# A nanobody against the helical face of an anti-sigma regulatory factor

The site on this anti-sigma regulatory factor, from a Clostridiales bacterium, mixes hydrophobic side chains with charged ones, mostly acidic. A binder must cover the greasy patches while finding partners for the polar groups it takes out of water.

Target sequence: MNNDIITLIVPAKPEYVMIARLTSAAFASRLGFDVDQIEDIKMSVAEAIILILNQAVKPRELLIKFKHLNQDIHIDITGQGDWIETNISSQDIDHAQLSRYILGSMMDEVEFKTDNGIMRAICMHKGCGGSS

Starting nanobody: QVQLQESGGGLVQAGGSLRLSCKASGIIISDYIMTWYRQAPGKERELVALILNERLPTTVDSVKGRFTISRDNVQNTVYLEMNNLKPEDTAVYYCNAAKSGDYDWYWGQGTQVTVSS

Folding the sequences together gives this model.
Amino acid sequence: MNNDIITLIVPAKPEYVMIARLTSAAFASRLGFDVDQIEDIKMSVAEAIILILNQAVKPRELLIKFKHLNQDIHIDITGQGDWIETNISSQDIDHAQLSRYILGSMMDEVEFKTDNGIMRAICMHKGCGGSS
Amino acid sequence: QVQLQESGGGLVQAGGSLRLSCKASGIIISDYIMTWYRQAPGKERELVALILNERLPTTVDSVKGRFTISRDNVQNTVYLEMNNLKPEDTAVYYCNAAKSGDYDWYWGQGTQVTVSS
Repeated sequence: MNNDIITLIVPAKPEYVMIARLTSAAFASRLGFDVDQIEDIKMSVAEAIILILNQAVKPRELLIKFKHLNQDIHIDITGQGDWIETNISSQDIDHAQLSRYILGSMMDEVEFKTDNGIMRAICMHKGCGGSS
Repeated sequence: QVQLQESGGGLVQAGGSLRLSCKASGIIISDYIMTWYRQAPGKERELVALILNERLPTTVDSVKGRFTISRDNVQNTVYLEMNNLKPEDTAVYYCNAAKSGDYDWYWGQGTQVTVSS
């Protein structure tokens, strides 16, 4: 099976969420996802990035991979580079709760990869209306 | 200027019901993810329920089957119907409006719910 992969490396900053969202939409459209499913995927990418950024430490960069596997879209978002301490607020904690629920509502499966209480990566997938 | 005004809190006996309302001004709630949070004394604020635009409402496991979130886009108001209330539901309940991927969130002032045995 030929597995197409799109890889983005962007600064771990909110300004670059849009690039990841637009890439996800273009890839999902090519894979035959409908308009509502594409919106779910776009929202999930945005919320997953926010989860990684709103922690006690954040990475310098995000490595984002979009894969077509078994008729599903698979999206892996990994923090890389130096991890720098941040100020975390009560709103960031509230935001993380919301983002987790949004991801679980929008994607078929979501996996959080945590190391010493810090989420280092998020892996998720969604089917195109068929069985996985 | 964005404002979220909660109402409908109060004192209720265990097993009772309350309906919280959150009337919004300065935003159109159908453009936002509307959420209810609560904070009990000495505890962290926790998400209770959310409603996306035209998607099904979601509640956390601890209130599943007892609480229902809904909205009225004409009245620009979000509701939390709370049934079979328990003392552990005692908290200040906050309405929140957020767009996905945005960092600008709006909060109401909170409304107290007290459930006595």

Numbering runs sequentially along each chain, not by an antibody scheme. All structures and binding effects here are computed estimates that experiments would have to confirm.

At the outset, the nanobody's framework residues Tyr37, Arg45 and Trp107 gather around target Asp94, while its Leu47 touches target Gln97, Leu98 and Tyr101. CDR2 reaches target Asp40, and CDR3 meets target Glu47. Every swap is in the binder, and each design is compared with the template, the best design up to that point.

## CDR3 and the CDR2 flank

With S100T+Y103F+W105Q, predicted affinity falls sharply. In the template's CDR3, Ser100 hydrogen-bonds to target Glu47, Tyr103 touches target Pro14 and Ile50, and Trp105 lies against target Gln91, Asp94, His95 and Leu98. Glutamine offers less hydrophobic surface than tryptophan, but no reliable pose emerges to test that explanation.

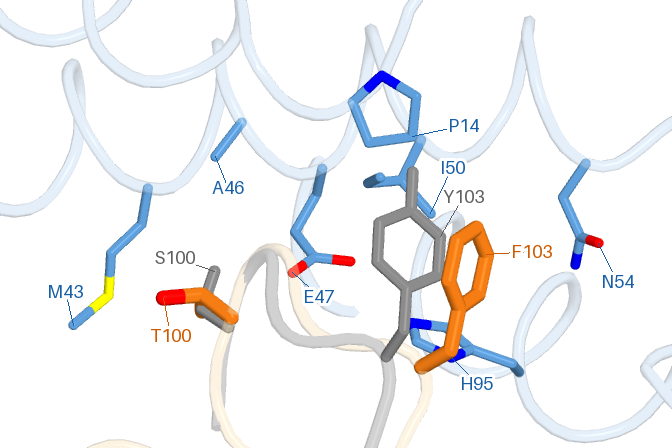
Y103F and S100T near target Pro14, Met43, Glu47 and Ile50, with old side chains gray, new ones orange and target residues blue. Dashes in these pictures mark polar contacts in a single prediction; a bond that most other predictions lack is treated as absent in the text.

T58W+S100Y is predicted to weaken binding greatly. Binder Thr58 in CDR2 only grazes target Tyr101 and Ser105, while binder Ser100 sits against target Met43 and Glu47. Two large rings could crowd these places, though the new pose is too uncertain to tell.

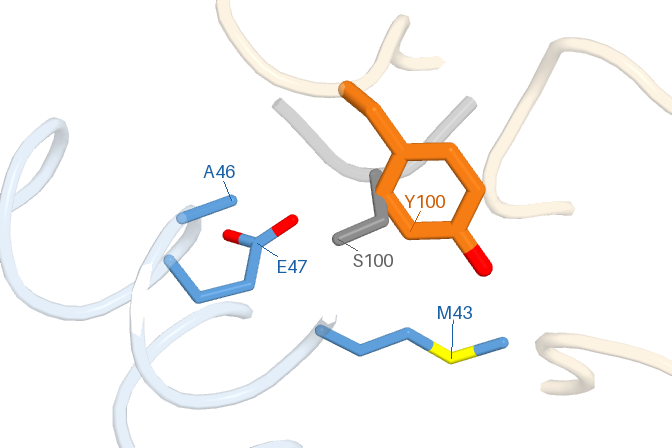
S100Y beside target Met43, Ala46 and Glu47.

Predicted affinity rises with R55K+T58D+W105M, which becomes the template. Binder Lys55 preserves arginine's salt bridge to target Asp40, and the flexible binder Met105 touches the same residues as tryptophan. Binder Asp58 now packs against target Tyr101 and hydrogen-bonds to it. Carboxylates are good acceptors, so this bond is a plausible contributor, although no swap is tested alone.

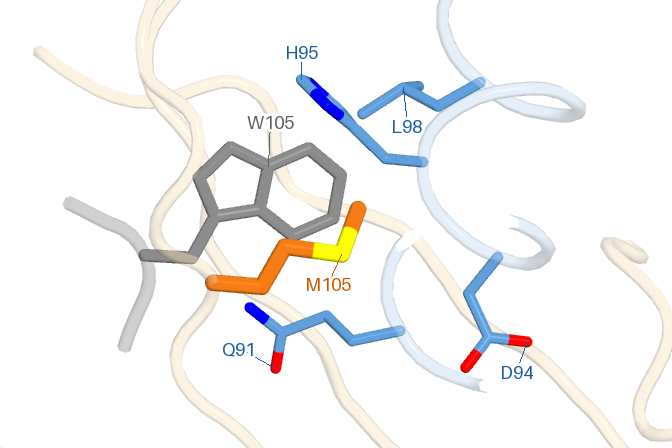
W105M among target Gln91, Asp94, His95 and Leu98.

T59E+G101I+Y103F lowers predicted affinity. The binder's Glu59 gains a backbone hydrogen bond to target Tyr101, and its Phe103 reaches target Pro14, Ile50 and Leu53. However, binder Ile101, now against target Val17 and Arg21, loses glycine's backbone bond to target Glu47. The added packing may not repay that loss.

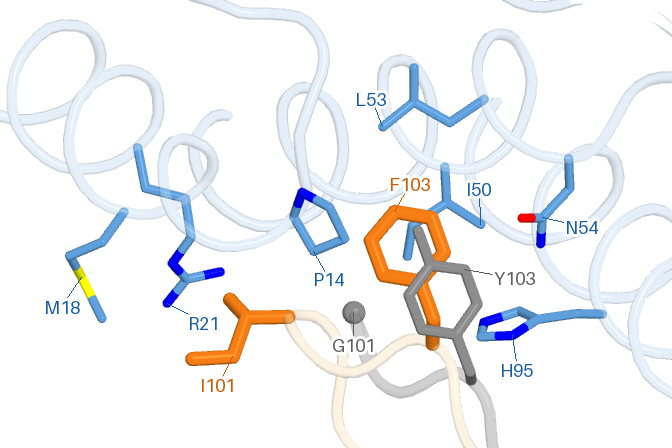
Y103F and G101I near target Pro14, Arg21, Ile50 and Leu53.

## Around target Met43 and Glu47

L52M+A98W+S100R is predicted to weaken binding. Binder Arg100 forms a salt bridge with target Glu47, and binder Trp98 reaches target His95, Leu98 and Ile102. Yet binder Met52 gives up target Met106, and CDR3 loses backbone bonds to target Glu47 and His95. The extra bulk may displace the loop.

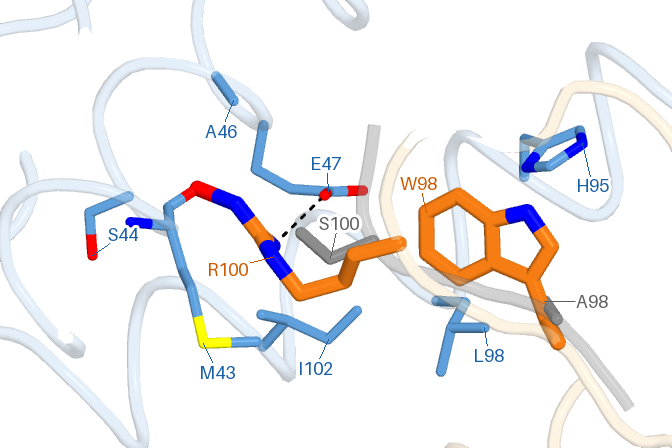
S100R and A98W near target Met43, Glu47, His95 and Leu98.

For L52I+D102P, predicted affinity rises, and both swaps enter the template. Binder residue 52 shifts from target Ile102 and Met106 to Met43. Binder Pro102 trades aspartate's backbone bond to target His95 for contact with target Pro14, Val17 and Ile50. Its nonpolar ring suits that patch and may also stiffen CDR3.

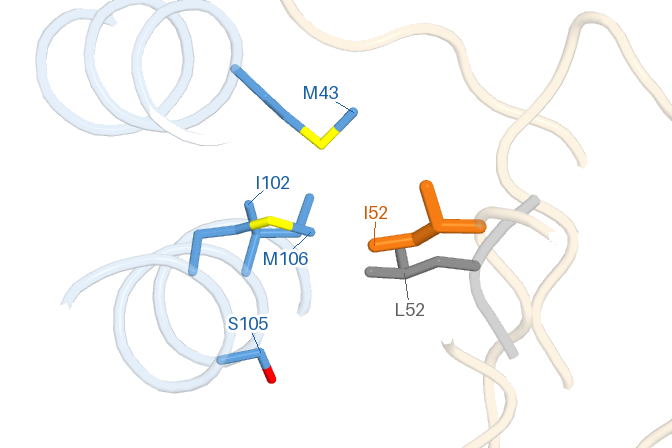
L52I beside target Met43, Ile102 and Met106.

Predicted affinity falls with E54D+S100T+D104I. Binder residue 54 has no lasting target contact in either form. Binder Thr100 touches target Glu47 without serine's hydrogen bond, and binder Ile104 loses aspartate's faint contact with target Gln91. The binder's Asp58 and Thr59 also lose their bonds to target Tyr101, suggesting a wider shift.

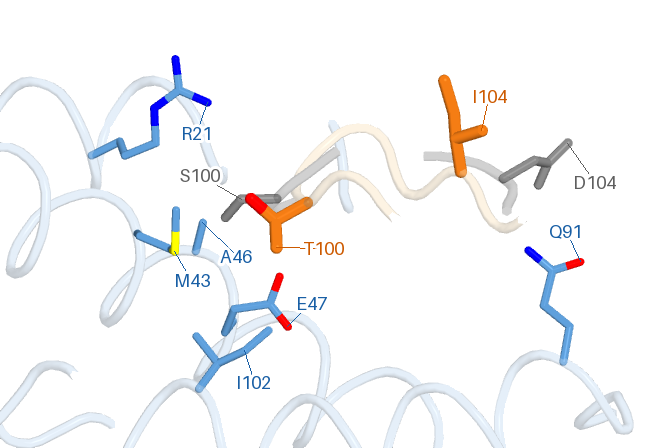
S100T and D104I with target Arg21, Met43, Glu47 and Gln91.

E54D+P57A+S100T is predicted to strengthen binding and is carried forward. Binder Thr100 now hydrogen-bonds to target Arg21 while packing against target Met43 and Glu47, and binder Lys55 gains a bond to the backbone of target Asp36. Binder residues 54 and 57 stay clear of the target. Since two swaps are shared with the previous design, the difference points to keeping binder Asp104, introducing Ala57, or both.

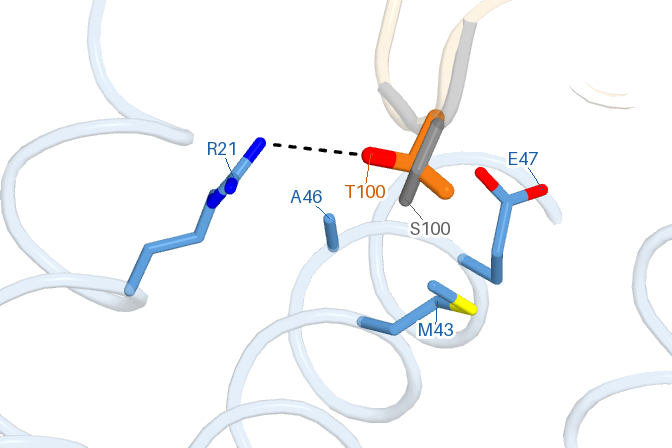
S100T among target Arg21, Met43, Ala46 and Glu47.

## The Leu98–Tyr101 helix and the CDR3 turn

I33L+D58Y brings a steep fall in predicted affinity. The template's Ile33, in CDR1, rests on target Leu98, and its Asp58 bonds to target Tyr101. One swap alters branching and the other replaces a carboxylate with a ring, but without a dependable pose the cause remains open.

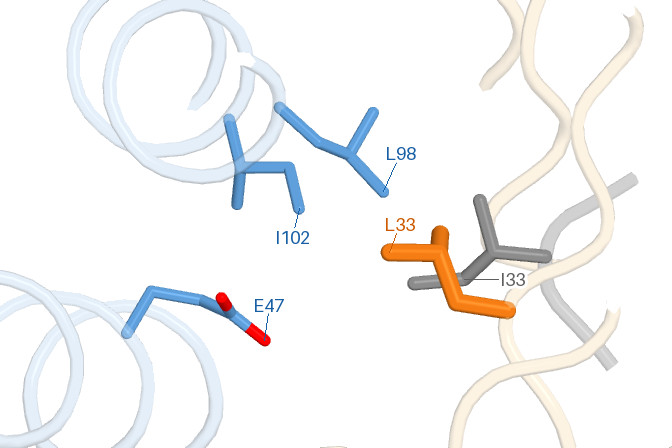
I33L near target Glu47, Leu98 and Ile102.

L56Y+G101Y+P102K is predicted to weaken binding severely. Binder Tyr56 gains a hydrogen bond to target Asp40, but binder Tyr101 leans on target Arg21 without glycine's bond to target Glu47. Binder Lys102 abandons the hydrophobic patch that proline covers, plausibly a poor place for a charge.

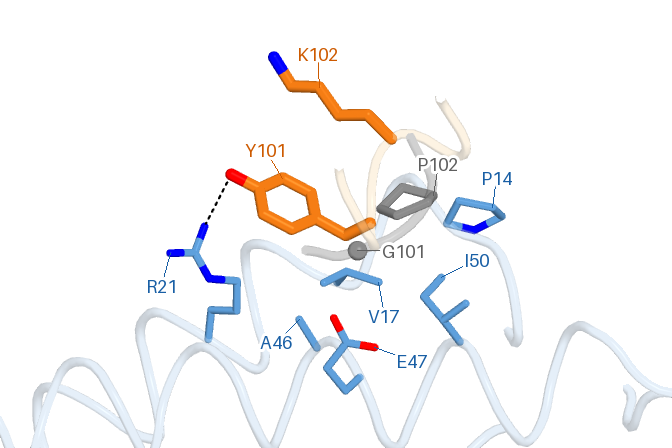
G101Y and P102K near target Pro14, Val17, Arg21, Glu47 and Ile50.

Predicted affinity drops steeply with D58E+G101N. Binder Glu58 retains both the packing and the hydrogen bond with target Tyr101. Binder Asn101 meets target Arg21 and loses the backbone bond to target Glu47. Suspicion therefore falls on replacing glycine, which can adopt backbone angles that strain other residues.

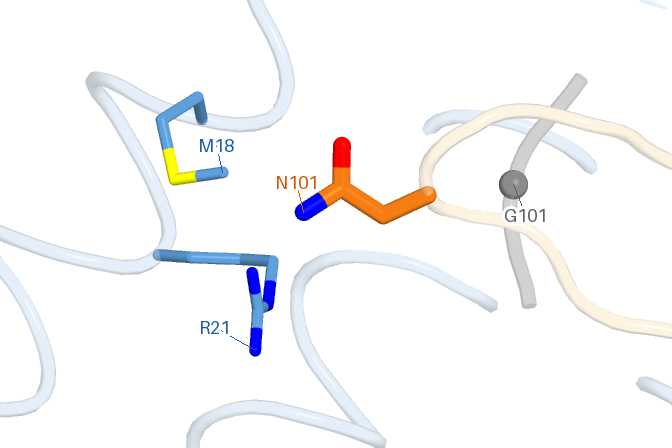
G101N near target Met18 and Arg21, with the old binder superposed on the new pose.

With K99D+M105A, predicted affinity falls. Binder Lys99 only brushes target Glu47, and aspartate, which could repel it, makes no stable contact. Binder Ala105 appears too short for methionine's place against target His95 and Leu98. The bond from binder Gly101 to target Glu47 also disappears.

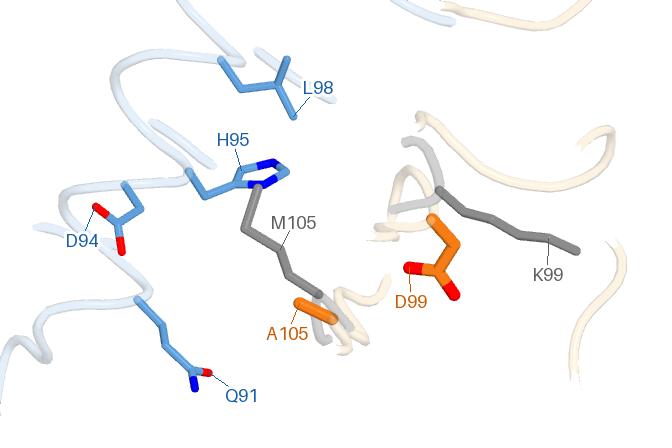
M105A and K99D with target Gln91, Asp94, His95 and Leu98.

I33V+G101K is predicted to weaken binding greatly. Valine shortens the binder side chain resting on target Leu98, while lysine adds bulk and charge where glycine bonds to target Glu47. The model finds no convincing pose, so neither effect can be traced.

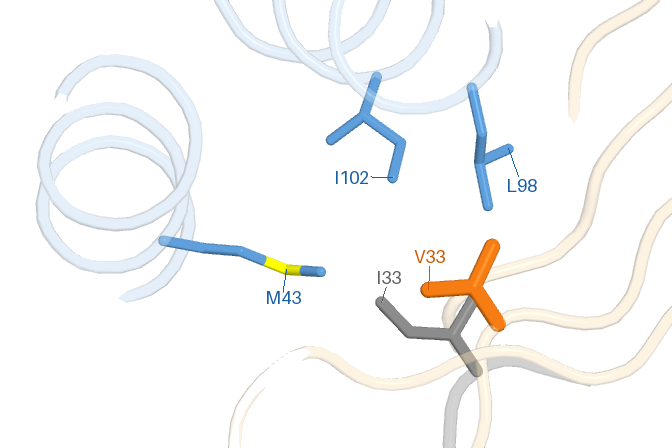
I33V near target Met43, Leu98 and Ile102.

## The acidic edges and the Tyr101 patch

Predicted affinity falls far with K55R+G101L+M105Q. Binder Arg55 forms salt bridges with both target Asp36 and Asp40. However, binder Leu101 loses the bond to target Glu47, and binder Gln105 keeps only a glancing contact with target Gln91. Binder Tyr37 also leaves target Asp94, so the local gain seems outweighed by losses elsewhere.

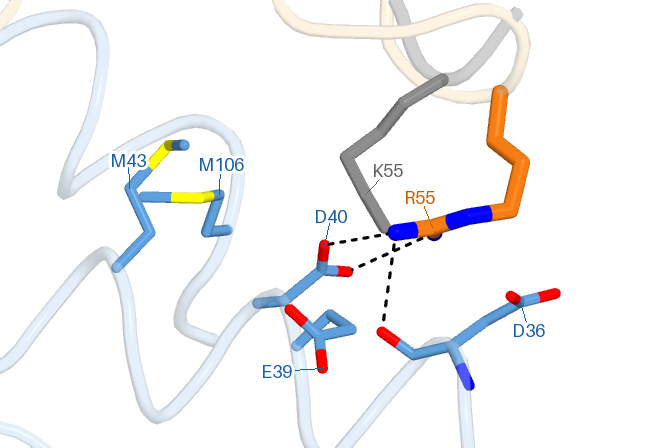
K55R beside target Asp36, Glu39, Asp40 and Met106.

I52F+G101Q+Y103K likewise causes a large fall in predicted affinity. Binder Phe52 still touches target Met43, and binder Lys103 gains a salt bridge to target Asp92. But binder Gln101 lacks glycine's backbone bond, and the framework's Tyr37 and Arg45 lose their hold on target Asp94, suggesting that the nanobody sits differently.

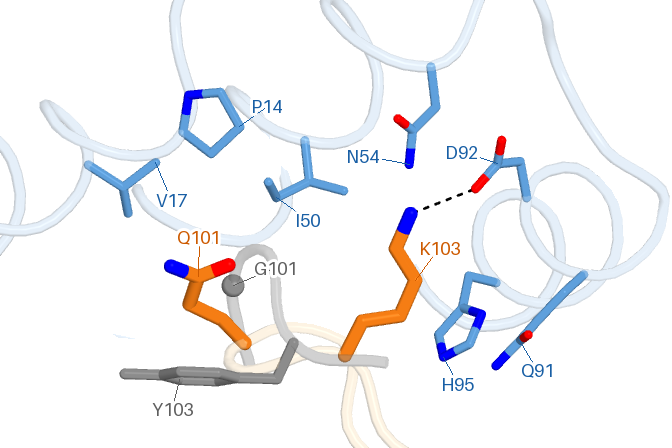
G101Q and Y103K near target Pro14, Ile50, Asp92 and His95.

T35I+T100E+D104S is predicted to weaken binding sharply. Binder Ile35 packs more closely on target Leu98, and binder Glu100 forms a salt bridge with target Arg21. That glutamate, however, loses contact with target Glu47, perhaps through charge repulsion. Binder Ser104 also forfeits the hydrogen bond that aspartate makes to target Gln91 in this template.

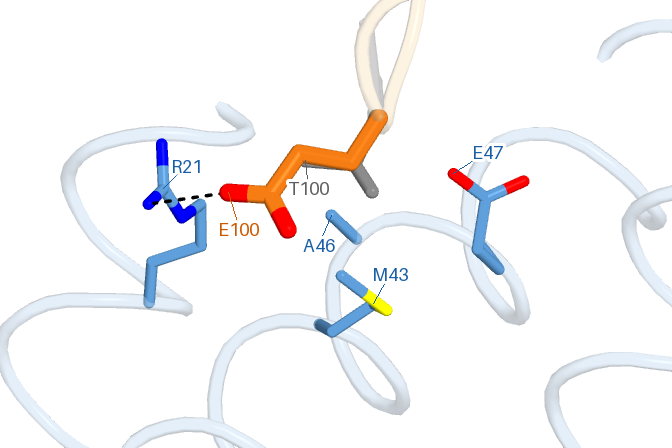
T100E among target Arg21, Met43, Ala46 and Glu47.

With K55S+G101L, predicted affinity plunges. Short and uncharged, binder Ser55 loses lysine's salt bridge to target Asp40, its bond to target Asp36 and its packing on target Met106. Binder Leu101 touches target Val17 instead of bonding to target Glu47, and binder Tyr37 again leaves target Asp94.

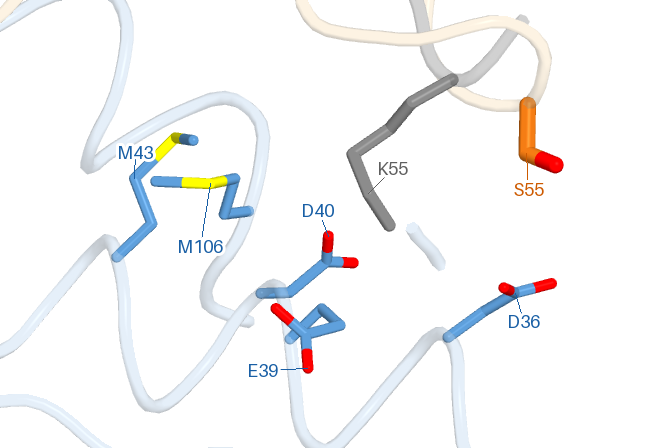
K55S beside target Asp36, Glu39, Asp40 and Met106.

L50M+D58G+Y103M is predicted to weaken binding greatly. Binder Met50 adds contact with target Leu98, and binder residue 103 remains peripheral. Binder Gly58 loses the hydrogen bond and nearly all packing with target Tyr101, and binder Val60 loses that ring too. Uncovering the tyrosine is a likely cost.

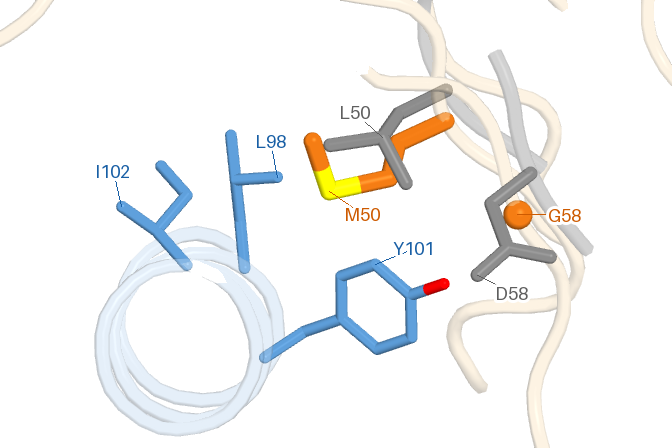
L50M and D58G near target Leu98, Tyr101 and Ile102.

## The assembled interface

The best design overall carries L52I+E54D+R55K+P57A+T58D+S100T+D102P+W105M. Its modelled interface is confident, and its predicted affinity is far above that of the starting nanobody.

Final nanobody: QVQLQESGGGLVQAGGSLRLSCKASGIIISDYIMTWYRQAPGKERELVALIINDKLADTVDSVKGRFTISRDNVQNTVYLEMNNLKPEDTAVYYCNAAKTGPYDMYWGQGTQVTVSS

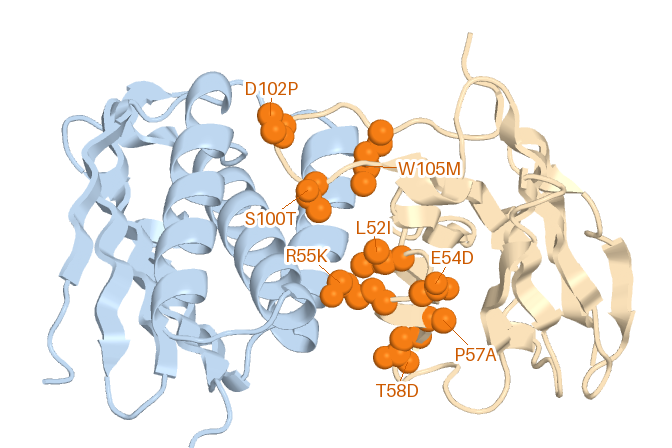
The whole final complex, with the target pale blue, the binder pale orange and side chains that differ from the start as orange spheres.

Because swaps come in groups, preferences at single positions are inferences. The predictions favor keeping the framework's Tyr37, Arg45, Leu47 and Trp107 against target Asp94, Gln97 and Tyr101, with binder Ile33 on target Leu98. In CDR2 they favor isoleucine at 52 against target Met43, a long positive side chain at 55 facing target Asp40, and aspartate at 58 for target Tyr101.

In CDR3 they favor a small hydroxyl side chain at 100, glycine at 101 for the backbone bond to target Glu47, and proline at 102 on target Pro14, Val17 and Ile50. Aspartate suits 104 beside target Gln91, and methionine suits 105 against target His95 and Leu98.

They argue against bulk or charge at binder position 100, shortening residues 55 or 105, and especially replacing binder Gly101, since every design that does so loses predicted affinity. An extra salt bridge or more packing is not expected to help when it disturbs the contacts already in place.